# Fitting a minibinder to a YceI-like protein

An arginine sits on a loop at this binding site, offering a partner both a positive charge and a long hydrocarbon stem. The site also includes a methionine-bearing loop and short stretches of helix. The target is a lipid/polyisoprenoid-binding YceI-like domain-containing protein from Gordonia, and the binder is a 67-residue miniprotein that meets it with two helices.

Target sequence: MKDAIWELTAADGSVIVHTGVTGRAARTGHRLTIEMQRWSASVTWRDGEPTGLKATIPVDSLQVRSGEGGLTPFTGVEKSVARANALKTLRADRFSDITFEASSIEKSVDGYHVDGTLTIHGQSRSHGLDLTVDDRGDRWAITTDTGITQSDFGIKPYSQMMGALKVADDVRVAVDVTHTKSD

Starting binder: DSDSDSDRRREEILVLLRQHQKILEVMEEPRREREERGEDGEEAEEDDKIIALVRKKIRRKQRELAQ

Structure prediction before any mutation:
């Protein structure tokens, strides 16, 4: 059984963030689909078992793909405005990277349960991931869907008009990656 | 390029203005309905504060477009 390191990037899959809207005027706001267009991850293998997982996502790789709902058009200019607000909210000028580093990786029925440290906005928190692993013959398909509460990381969700229109505190993150099997 | 920056800035202001106007519409209808029923009080005061803020922001954006 061979030791190995997997190197994964955005060419191997996607990291998608979904945001919601709250407040008295919430129906005017858009629910956003955001892609982190650049990221890297590594998986360390010892004796045929995964023993390490690290990931880094540059905050400025954030791109707003679409917005659903709302009462106004959501076009390229609106996407640019939303991106600028997101980068300012995350203080991308000071905290350039989101990182995750596993502290344990345990086999589960459908894949792995990973516990680790998630760092956003300069604050580190314990965070668990349930990875589903699907064997597609020549490659592995790895997926997870996880919730992140912005205020846990000291982030004040973007807000307008005394809270009448506000980005929801809870966001959902979907990760979908493939890795070609190797010897 | 100042011409490209000026055009982009005007488009951004217009986007925000339209959004603020829609927020105003969404806030004003329930306020009018409560007033018609004579239901003034703390909720009405809070709505009035928000509506006043939105109107102020709309006027600011309109002035920025007028330059």
């Amino acid at each position: 059984m061979k030791d190995a390191i997997w190197e994964l990037t955005a060419a191997d899959g996607s990291v998608i963030v979904h945001t919601g809207v709250t407040g008295r005027a919430a129906r005017t706001g858009h629910r956003l689909t955001i892609e982190m267009q650049r990221w890297s991850a590594s998986v360390t293998w010892r004796d045929g078992e995964p023993t390490g997982l690290k990931a880094t996502i540059p905050v400025d790789s954030l791109q707003v793909r679409s917005g659903e709902g709302g009462l106004t058009p959501f076009t390229g200019v609106e996407k640019s405005v939303a991106r600028a607000n997101a980068l300012k909210t995350l203080r991308a000028d000071r905290f350039s990277d989101i990182t995750f580093e596993a502290s344990s990786i345990e086999k589960s029925v459908d894949g792995y349960h990973v516990d680790g440290t998630l760092t956003i906005h300069g604050q580190s928190r314990s965070h668990g991931l349930d990875l589903t692993v699907d064997d597609r013959g020549d490659r592995w398909a790895i997926t997870t869907d996880t919730g992140i509460t912005q205020s846990d990381f000291g982030i004040k969700p973007y807000s307008q008009m005394m809270g009448a229109l506000k980005v929801a505190d809870d966001v959902r993150v979907a990760v979908d990656v493939t890795h070609t099997k190797s010897d | 390029d100042s011409d490209s920056d000026s055009d982009r800035r005007r488009e951004e202001i217009l986007v925000l203005l339209r959004q603020h106007q829609k927020i105003l519409e969404v806030m004003e209808e329930p306020r009018r309905e409560r007033e018609e029923r004579g239901e003034d009080g703390e909720e009405a005061e809070e709505d009035d504060k928000i509506i006043a803020l939105v109107r102020k922001k709309i006027r600011r954006k309109q002035r920025e477009l007028a330059q």

All structures and binding outcomes here are computed, and none has been checked by experiment. Each trial edits the best binder so far, called the incumbent, and is judged against it.

## 1. Positions 26, 46 and 54

The binder's Val26 rests against target Ala25, Arg27 and Thr28, its Val54 meets target Met161, and its Glu46 has no steady partner. With leucine in place of Val26, aspartate in place of Glu46 and alanine in place of Val54, does it bind more or less avidly?

Result: Less avidly, the prediction suggests, so the starting design stays. Leu26 loses target Arg27, while Ala54 still reaches Met161 and binder Val15 gains target Val81. Either replaced valine may have fitted better than its substitute.

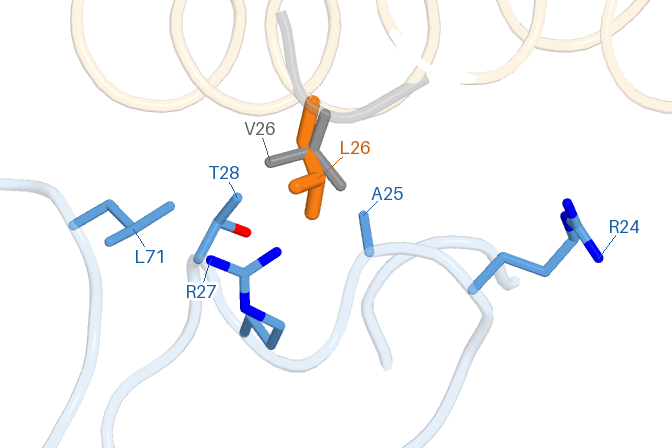
Leucine in place of Val26 near target Ala25, Arg27 and Thr28, with the old side chain gray, the new one orange and target residues blue. These views use one predicted model apiece and draw its polar contacts as dashes; only those that persist from model to model count as bonds in the text.

## 2. Positions 19 and 20

On the binder's first helix, Gln19 hydrogen-bonds to target Thr28 and Thr72, and His20 touches target Met161. What would you expect from leucine in place of Gln19 and aspartate in place of His20?

Result: Expect stronger binding, probably. Both edits are kept. Leu19 trades the hydrogen bonds for nonpolar contact with target Thr28 and Leu165, and Asp20 stays against Met161. Burying leucine may pay better than making bonds that water could also supply, though either edit could be responsible.

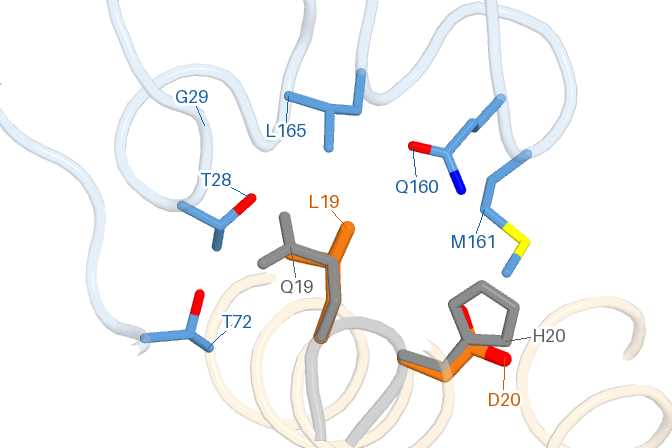
Leucine in place of Gln19 and aspartate in place of His20, with target Thr28, Thr72, Met161 and Leu165.

## 3. Positions 15, 30 and 53

Binder Val15 contacts target Val77 and Glu78, Leu53 lies against target Met161 and Met162, and Pro30 makes no lasting contact. Is a variant with serine in place of Val15, glutamate in place of Pro30 and histidine in place of Leu53 a stronger binder?

Result: Yes, it is predicted to be stronger, and it becomes the incumbent. Ser15 hydrogen-bonds to Glu78, His53 keeps both methionines, and Glu30 grazes target Arg24. Binder Glu29 gains a salt bridge to target Arg27. The polar pairings may help, as may removing proline from a helix.

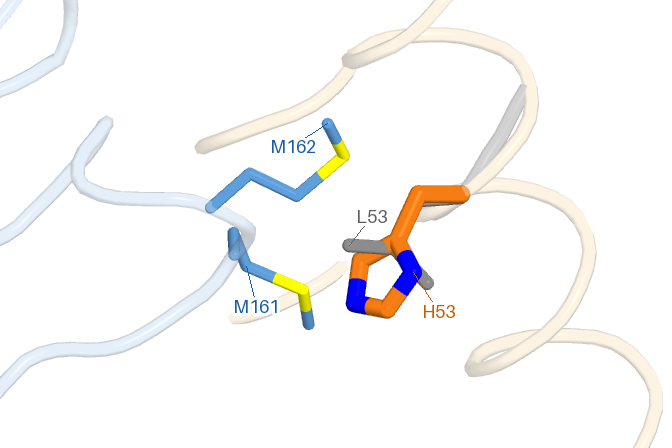
Histidine in place of Leu53, with target Met161 and Met162.

## 4. Positions 12 and 47

Binder Glu12 leans on target Val81, and Asp47 forms a salt bridge with target Arg24. What is the effect on binding of valine in place of each?

Result: Positive, as modelled, and both edits carry forward. Val12 gives Val81 a nonpolar neighbour. Val47 lies against Arg24, which now forms salt bridges with binder Glu30 and Glu43. The arginine plausibly benefits from nonpolar cover while other acids balance its charge.

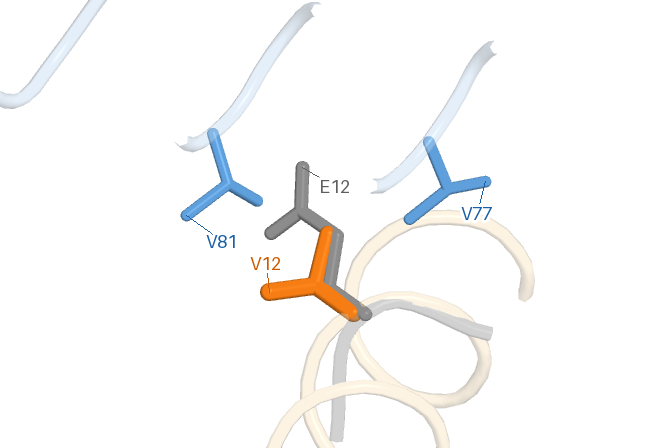
Valine in place of Glu12, with target Val77 and Val81.

## 5. Positions 12, 16 and 19

Binder Val12 contacts target Val81, which Leu16 only brushes, and Leu19 meets target Thr28 and Leu165. Which direction does binding move with glycine in place of Val12, valine in place of Leu16 and isoleucine in place of Leu19?

Result: Downward, by prediction, so the edits are dropped. Gly12 and Val16 hardly reach the target, Ile19 loses Thr28, and binder Ile50 loses target Ala164. Thinner packing is a likely cause, and glycine may also loosen the helix.

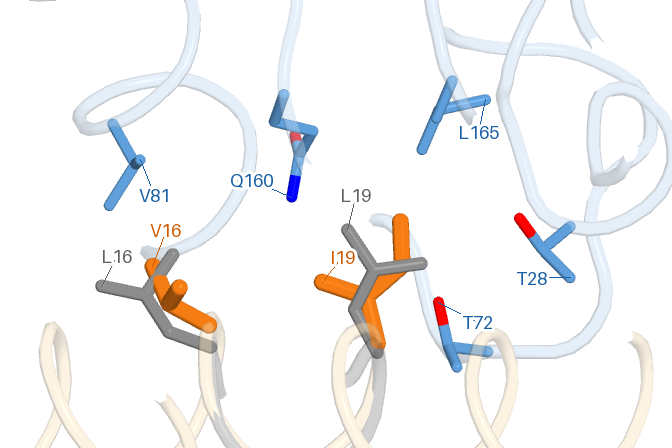
Isoleucine in place of Leu19 and valine in place of Leu16, with target Thr28, Val81 and Leu165.

## 6. Positions 23 and 29

Binder Ile23 sits among target Ala25, Thr28, Met161 and Leu165, while Glu29 pairs with target Arg27. With tyrosine in place of both Ile23 and Glu29, does the binder hold on more or less avidly?

Result: Far less avidly, the prediction suggests, and the incumbent stands. The variant cannot be placed reliably, so its contacts are unknown. Tyrosine may be too bulky for the space around position 23, and the charge at 29 is gone too.

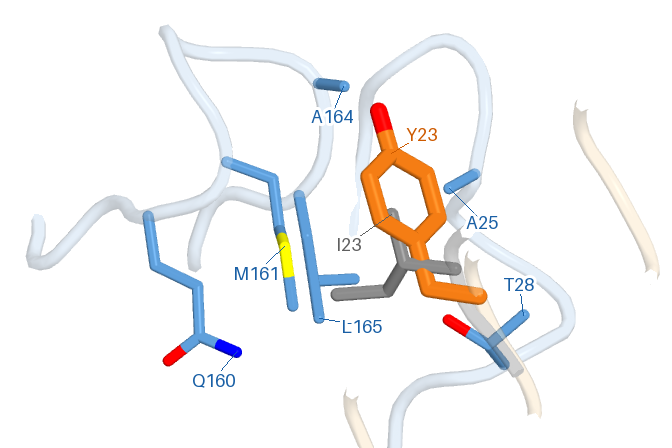
Tyrosine in place of Ile23, with target Ala25, Thr28, Met161 and Leu165.

## 7. Positions 1 and 8

Binder Asp1 has no regular partner, and Arg8 just reaches target Ser80. What would you expect from asparagine in place of Asp1 and tryptophan in place of Arg8?

Result: Expect roughly unchanged binding. Neither edit is kept. Trp8 settles against target Val77 and Ser80, but binder Glu11 loses Val77 and binder Ile50 loses target Ala164. The gains and losses may cancel.

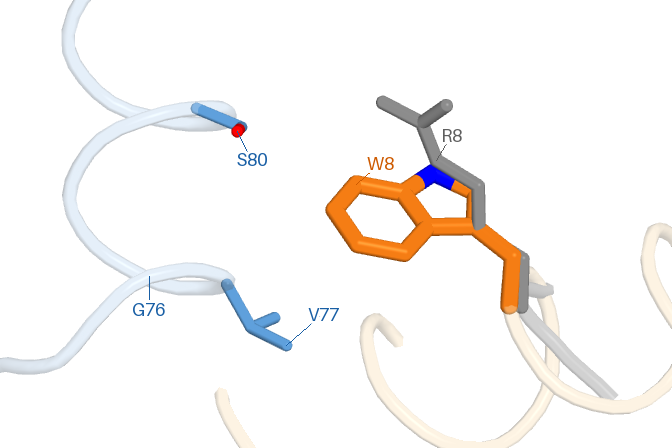
Tryptophan in place of Arg8, with target Gly76, Val77 and Ser80.

## 8. Positions 11, 23 and 26

Binder Glu11 touches target Val77. Ile23 and Val26 share target Ala25 and Thr28, with Ile23 also reaching target Met161 and Leu165. Do phenylalanine in place of Glu11, glutamine in place of Ile23 and aspartate in place of Val26 make a stronger binder?

Result: No, it is predicted to be much weaker and is set aside. The binder shifts: Gln23 hydrogen-bonds to target Gln160, Asp26 meets target Thr28 and Leu71, and Phe11 finds no steady partner. Binder Ser15 and Arg18 lose their bonds to target Glu78, and Val12 leaves target Val81. Polar groups probably anchor this largely nonpolar patch poorly.

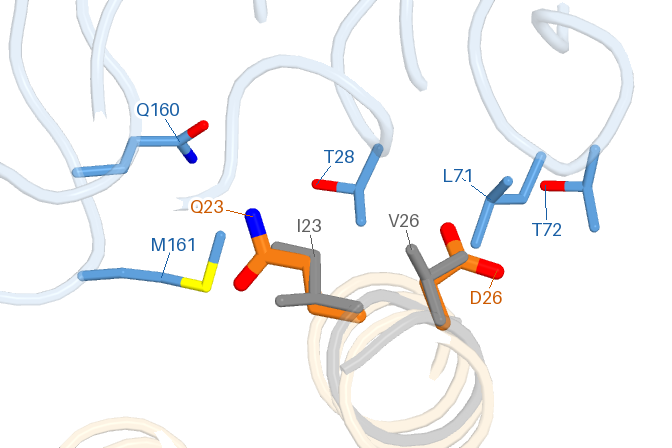
Aspartate in place of Val26 and glutamine in place of Ile23, with the incumbent overlaid on the variant's pose near target Thr28, Leu71 and Gln160.

## 9. Positions 49 and 53

On the binder's second helix, Lys49 skims target Met162, and His53 contacts target Met161 and Met162. What is the effect of serine in place of Lys49 and asparagine in place of His53?

Result: Neutral for predicted binding, so the incumbent stays. Both new side chains touch Met162, though Asn53 misses Met161 and binder Ile50 loses Met162. This edge seems to tolerate some rearrangement.

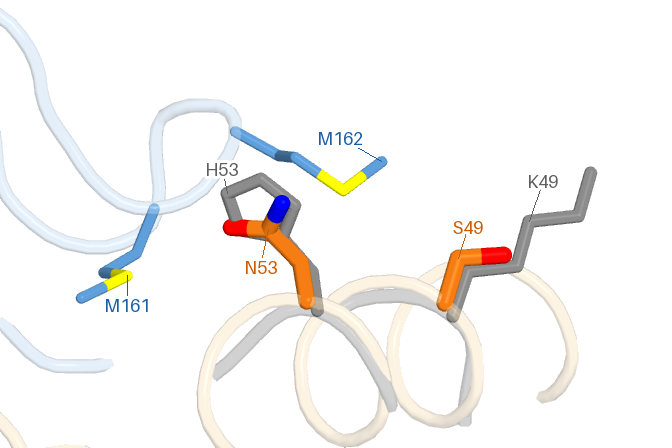
Asparagine in place of His53 and serine in place of Lys49, with target Met161 and Met162.

## 10. Positions 49 and 50

Binder Ile50 nestles against target Met162 and Ala164, while Lys49 only brushes Met162. Which direction does binding move with glutamine in place of Lys49 and lysine in place of Ile50?

Result: Sharply downward, as computed, and the edits are discarded. No trustworthy arrangement of the complex emerges. Since position 49 has already accepted serine, the likelier cause is Lys50 bringing a charge to a nonpolar surface.

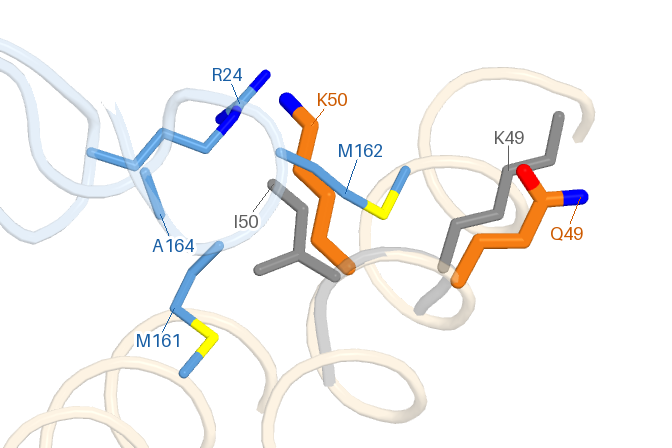
Lysine in place of Ile50 and glutamine in place of Lys49, overlaid on the incumbent's pose near target Met162 and Ala164.

## 11. Positions 46 and 57

In the incumbent, Glu46 forms a salt bridge with target Arg24, and Lys57 lies along target Met161. With tyrosine in place of Glu46 and methionine in place of Lys57, is binding more or less avid?

Result: Apparently neither; predicted binding looks unchanged, and the edits are not kept. Tyr46 touches target Met162 and hydrogen-bonds to its backbone, perhaps offsetting the lost salt bridge. Met57 preserves the contact with Met161.

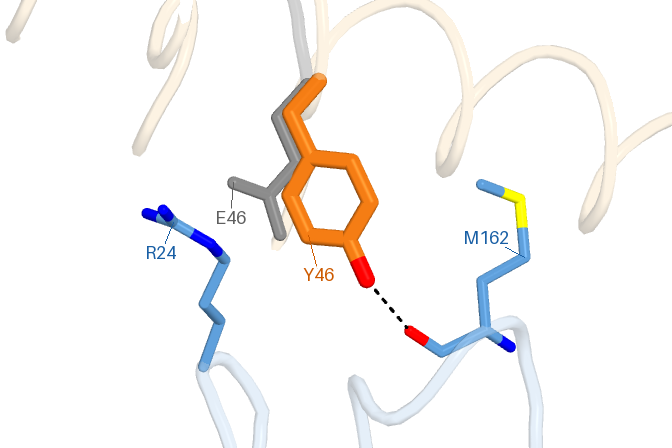
Tyrosine in place of Glu46, with target Arg24 and Met162.

## 12. Positions 27 and 47

Binder Met27 and Val47 both press against target Arg24. What would you expect from glutamate in place of Met27 and methionine in place of Val47?

Result: Expect much weaker binding. The incumbent remains, and the variant's placement is too uncertain to read contacts from. Glutamate could pair with arginine, but it removes nonpolar cover and adds charge to an already acidic neighbourhood. The longer Met47 may also crowd the site.

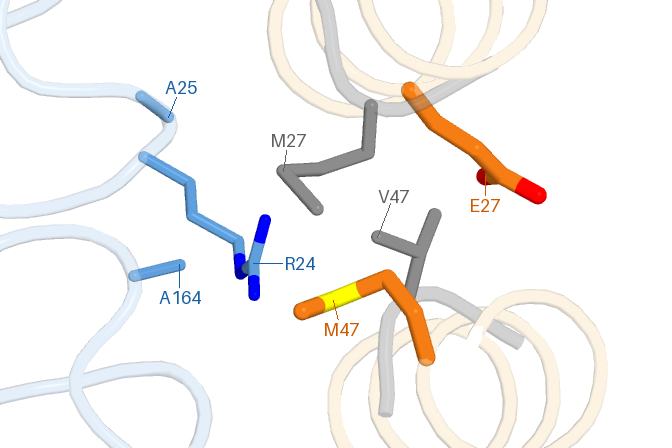
Methionine in place of Val47 and glutamate in place of Met27, overlaid on the incumbent's pose near target Arg24, Ala25 and Ala164.

## 13. Positions 49 and 52

Binder Lys49 grazes target Met162, and Ala52 has no consistent contact. Is a variant with alanine in place of Lys49 and lysine in place of Ala52 a stronger binder?

Result: No, it is predicted to bind about as well and is not adopted. Ala49 still only grazes Met162, and Lys52 finds no partner. Both positions appear peripheral.

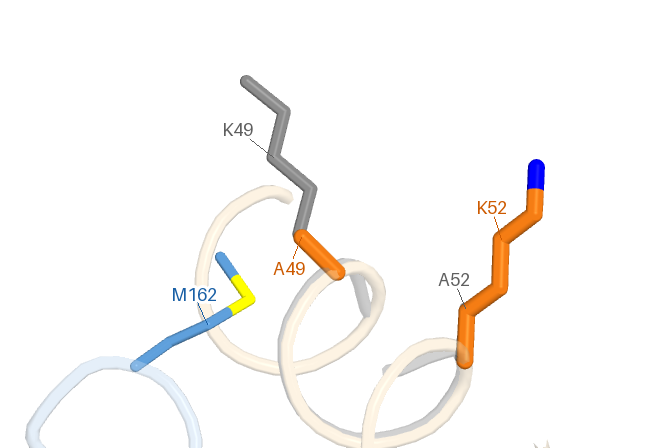
Alanine in place of Lys49 and lysine in place of Ala52, with target Met162.

## 14. Positions 15, 20 and 23

Binder Ser15 hydrogen-bonds to target Glu78, Asp20 touches target Met161, and Ile23 fits between target Ala25, Thr28, Met161 and Leu165. What, briefly, is the effect of histidine in place of both Ser15 and Ile23, with isoleucine in place of Asp20?

Result: Strongly negative for predicted binding, so nothing carries forward. There is no dependable structure to inspect. A polar ring may fit position 23 poorly, though the other edits could contribute.

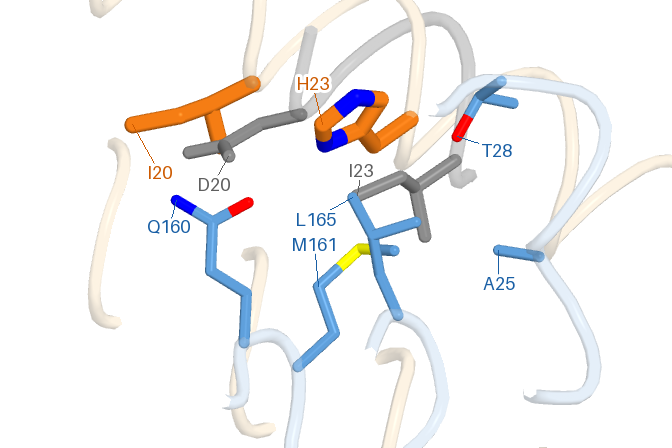
Histidine in place of Ile23 and isoleucine in place of Asp20, with target Ala25, Thr28, Met161 and Leu165.

## 15. Positions 43 and 57

Binder Glu43 pairs with target Arg24, and Lys57 rests on target Met161. Which direction does binding move with leucine in place of Glu43 and tyrosine in place of Lys57?

Result: Downward, as modelled, and the incumbent holds. Leu43 scarcely reaches Arg24, Tyr57 keeps Met161, and binder Lys22 gains target Thr28. The missing salt bridge is a plausible cause, although a cost from tyrosine cannot be excluded.

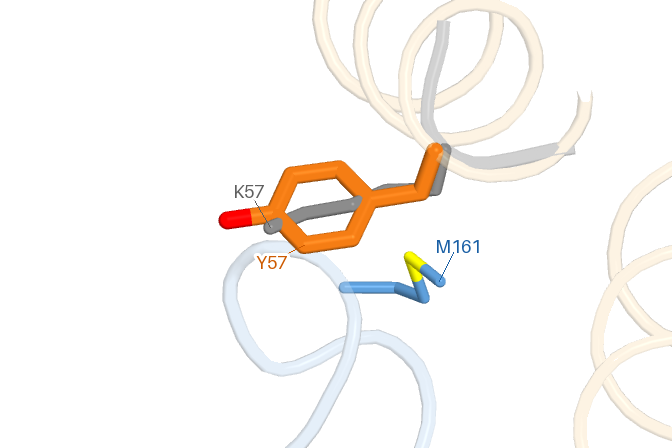
Tyrosine in place of Lys57, with target Met161.

## 16. Positions 19 and 22

Binder Leu19 contacts target Thr28 and Leu165, and Lys22 lies across target Leu71 and Thr72. With tyrosine in place of Leu19 and methionine in place of Lys22, does the binder bind more or less avidly?

Result: Far less avidly, by prediction, and the edits are dropped. Both positions keep their partners. Tyr19 adds target Gly29, Thr72 and a hydrogen bond to the Thr28 backbone, and Met22 also reaches Thr28. However, binder Val12 loses target Val81 and Ile23 loses target Ala25. The ring may wedge the helix away, but the contacts alone do not explain so large a fall.

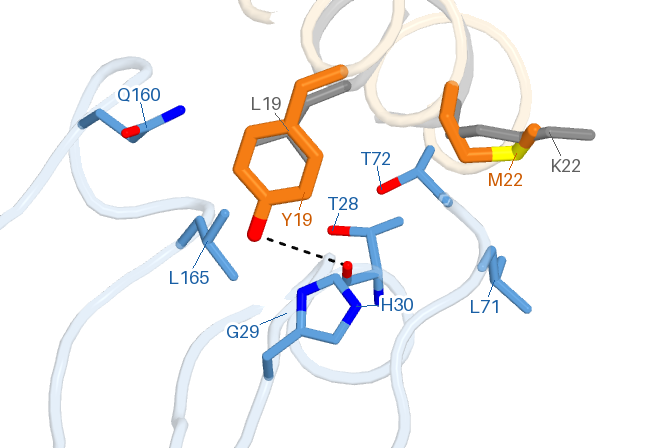
Tyrosine in place of Leu19 and methionine in place of Lys22, with target Thr28, Gly29, Leu71, Thr72 and Leu165.

## What this target wants

The best design carries the edits of trials 2, 3 and 4. Its interface is confidently modelled, and it is predicted to bind far better than the start.

Final binder: DSDSDSDRRREVILSLLRLDQKILEVMEEERREREERGEDGEEAEEVDKIIAHVRKKIRRKQRELAQ

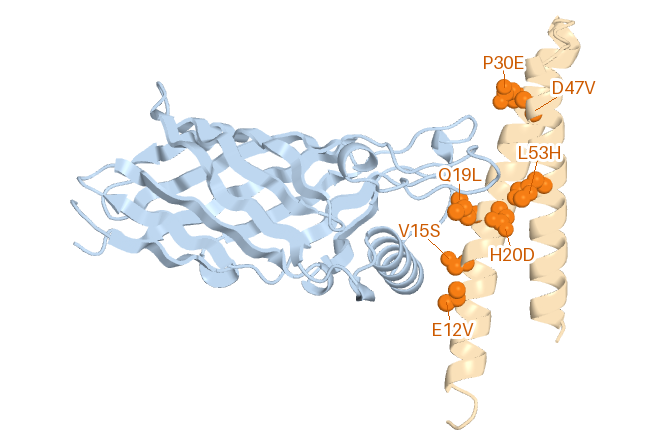
The whole final complex, with the target pale blue, the binder pale orange and side chains that differ from the start as orange spheres.

Every trial combines edits, so the role of any one position is an inference. The predictions favor a medium-sized, nonpolar core on the binder's first helix: Leu19, Ile23 and Val26 against target Ala25, Thr28, Met161 and Leu165. Beside it, they favor binder Val12 on target Val81, with a small hydrogen-bond donor at 15 and arginine at 18 facing target Glu78. On the second helix, nonpolar Ile50 suits target Met162 and Ala164.

Around target Arg24, the favored arrangement combines nonpolar cover from binder Met27 and Val47 with acids at 30 and 43, while binder Glu29 pairs with target Arg27. Binder positions 1, 8, 46, 49, 52, 53 and 57 each accept at least one substitution with little predicted change.

The predictions argue against rings at binder positions 19 and 23, polar or charged replacements at 23, 26, 27 and 50, glycine at 12, and losing the acid at 43.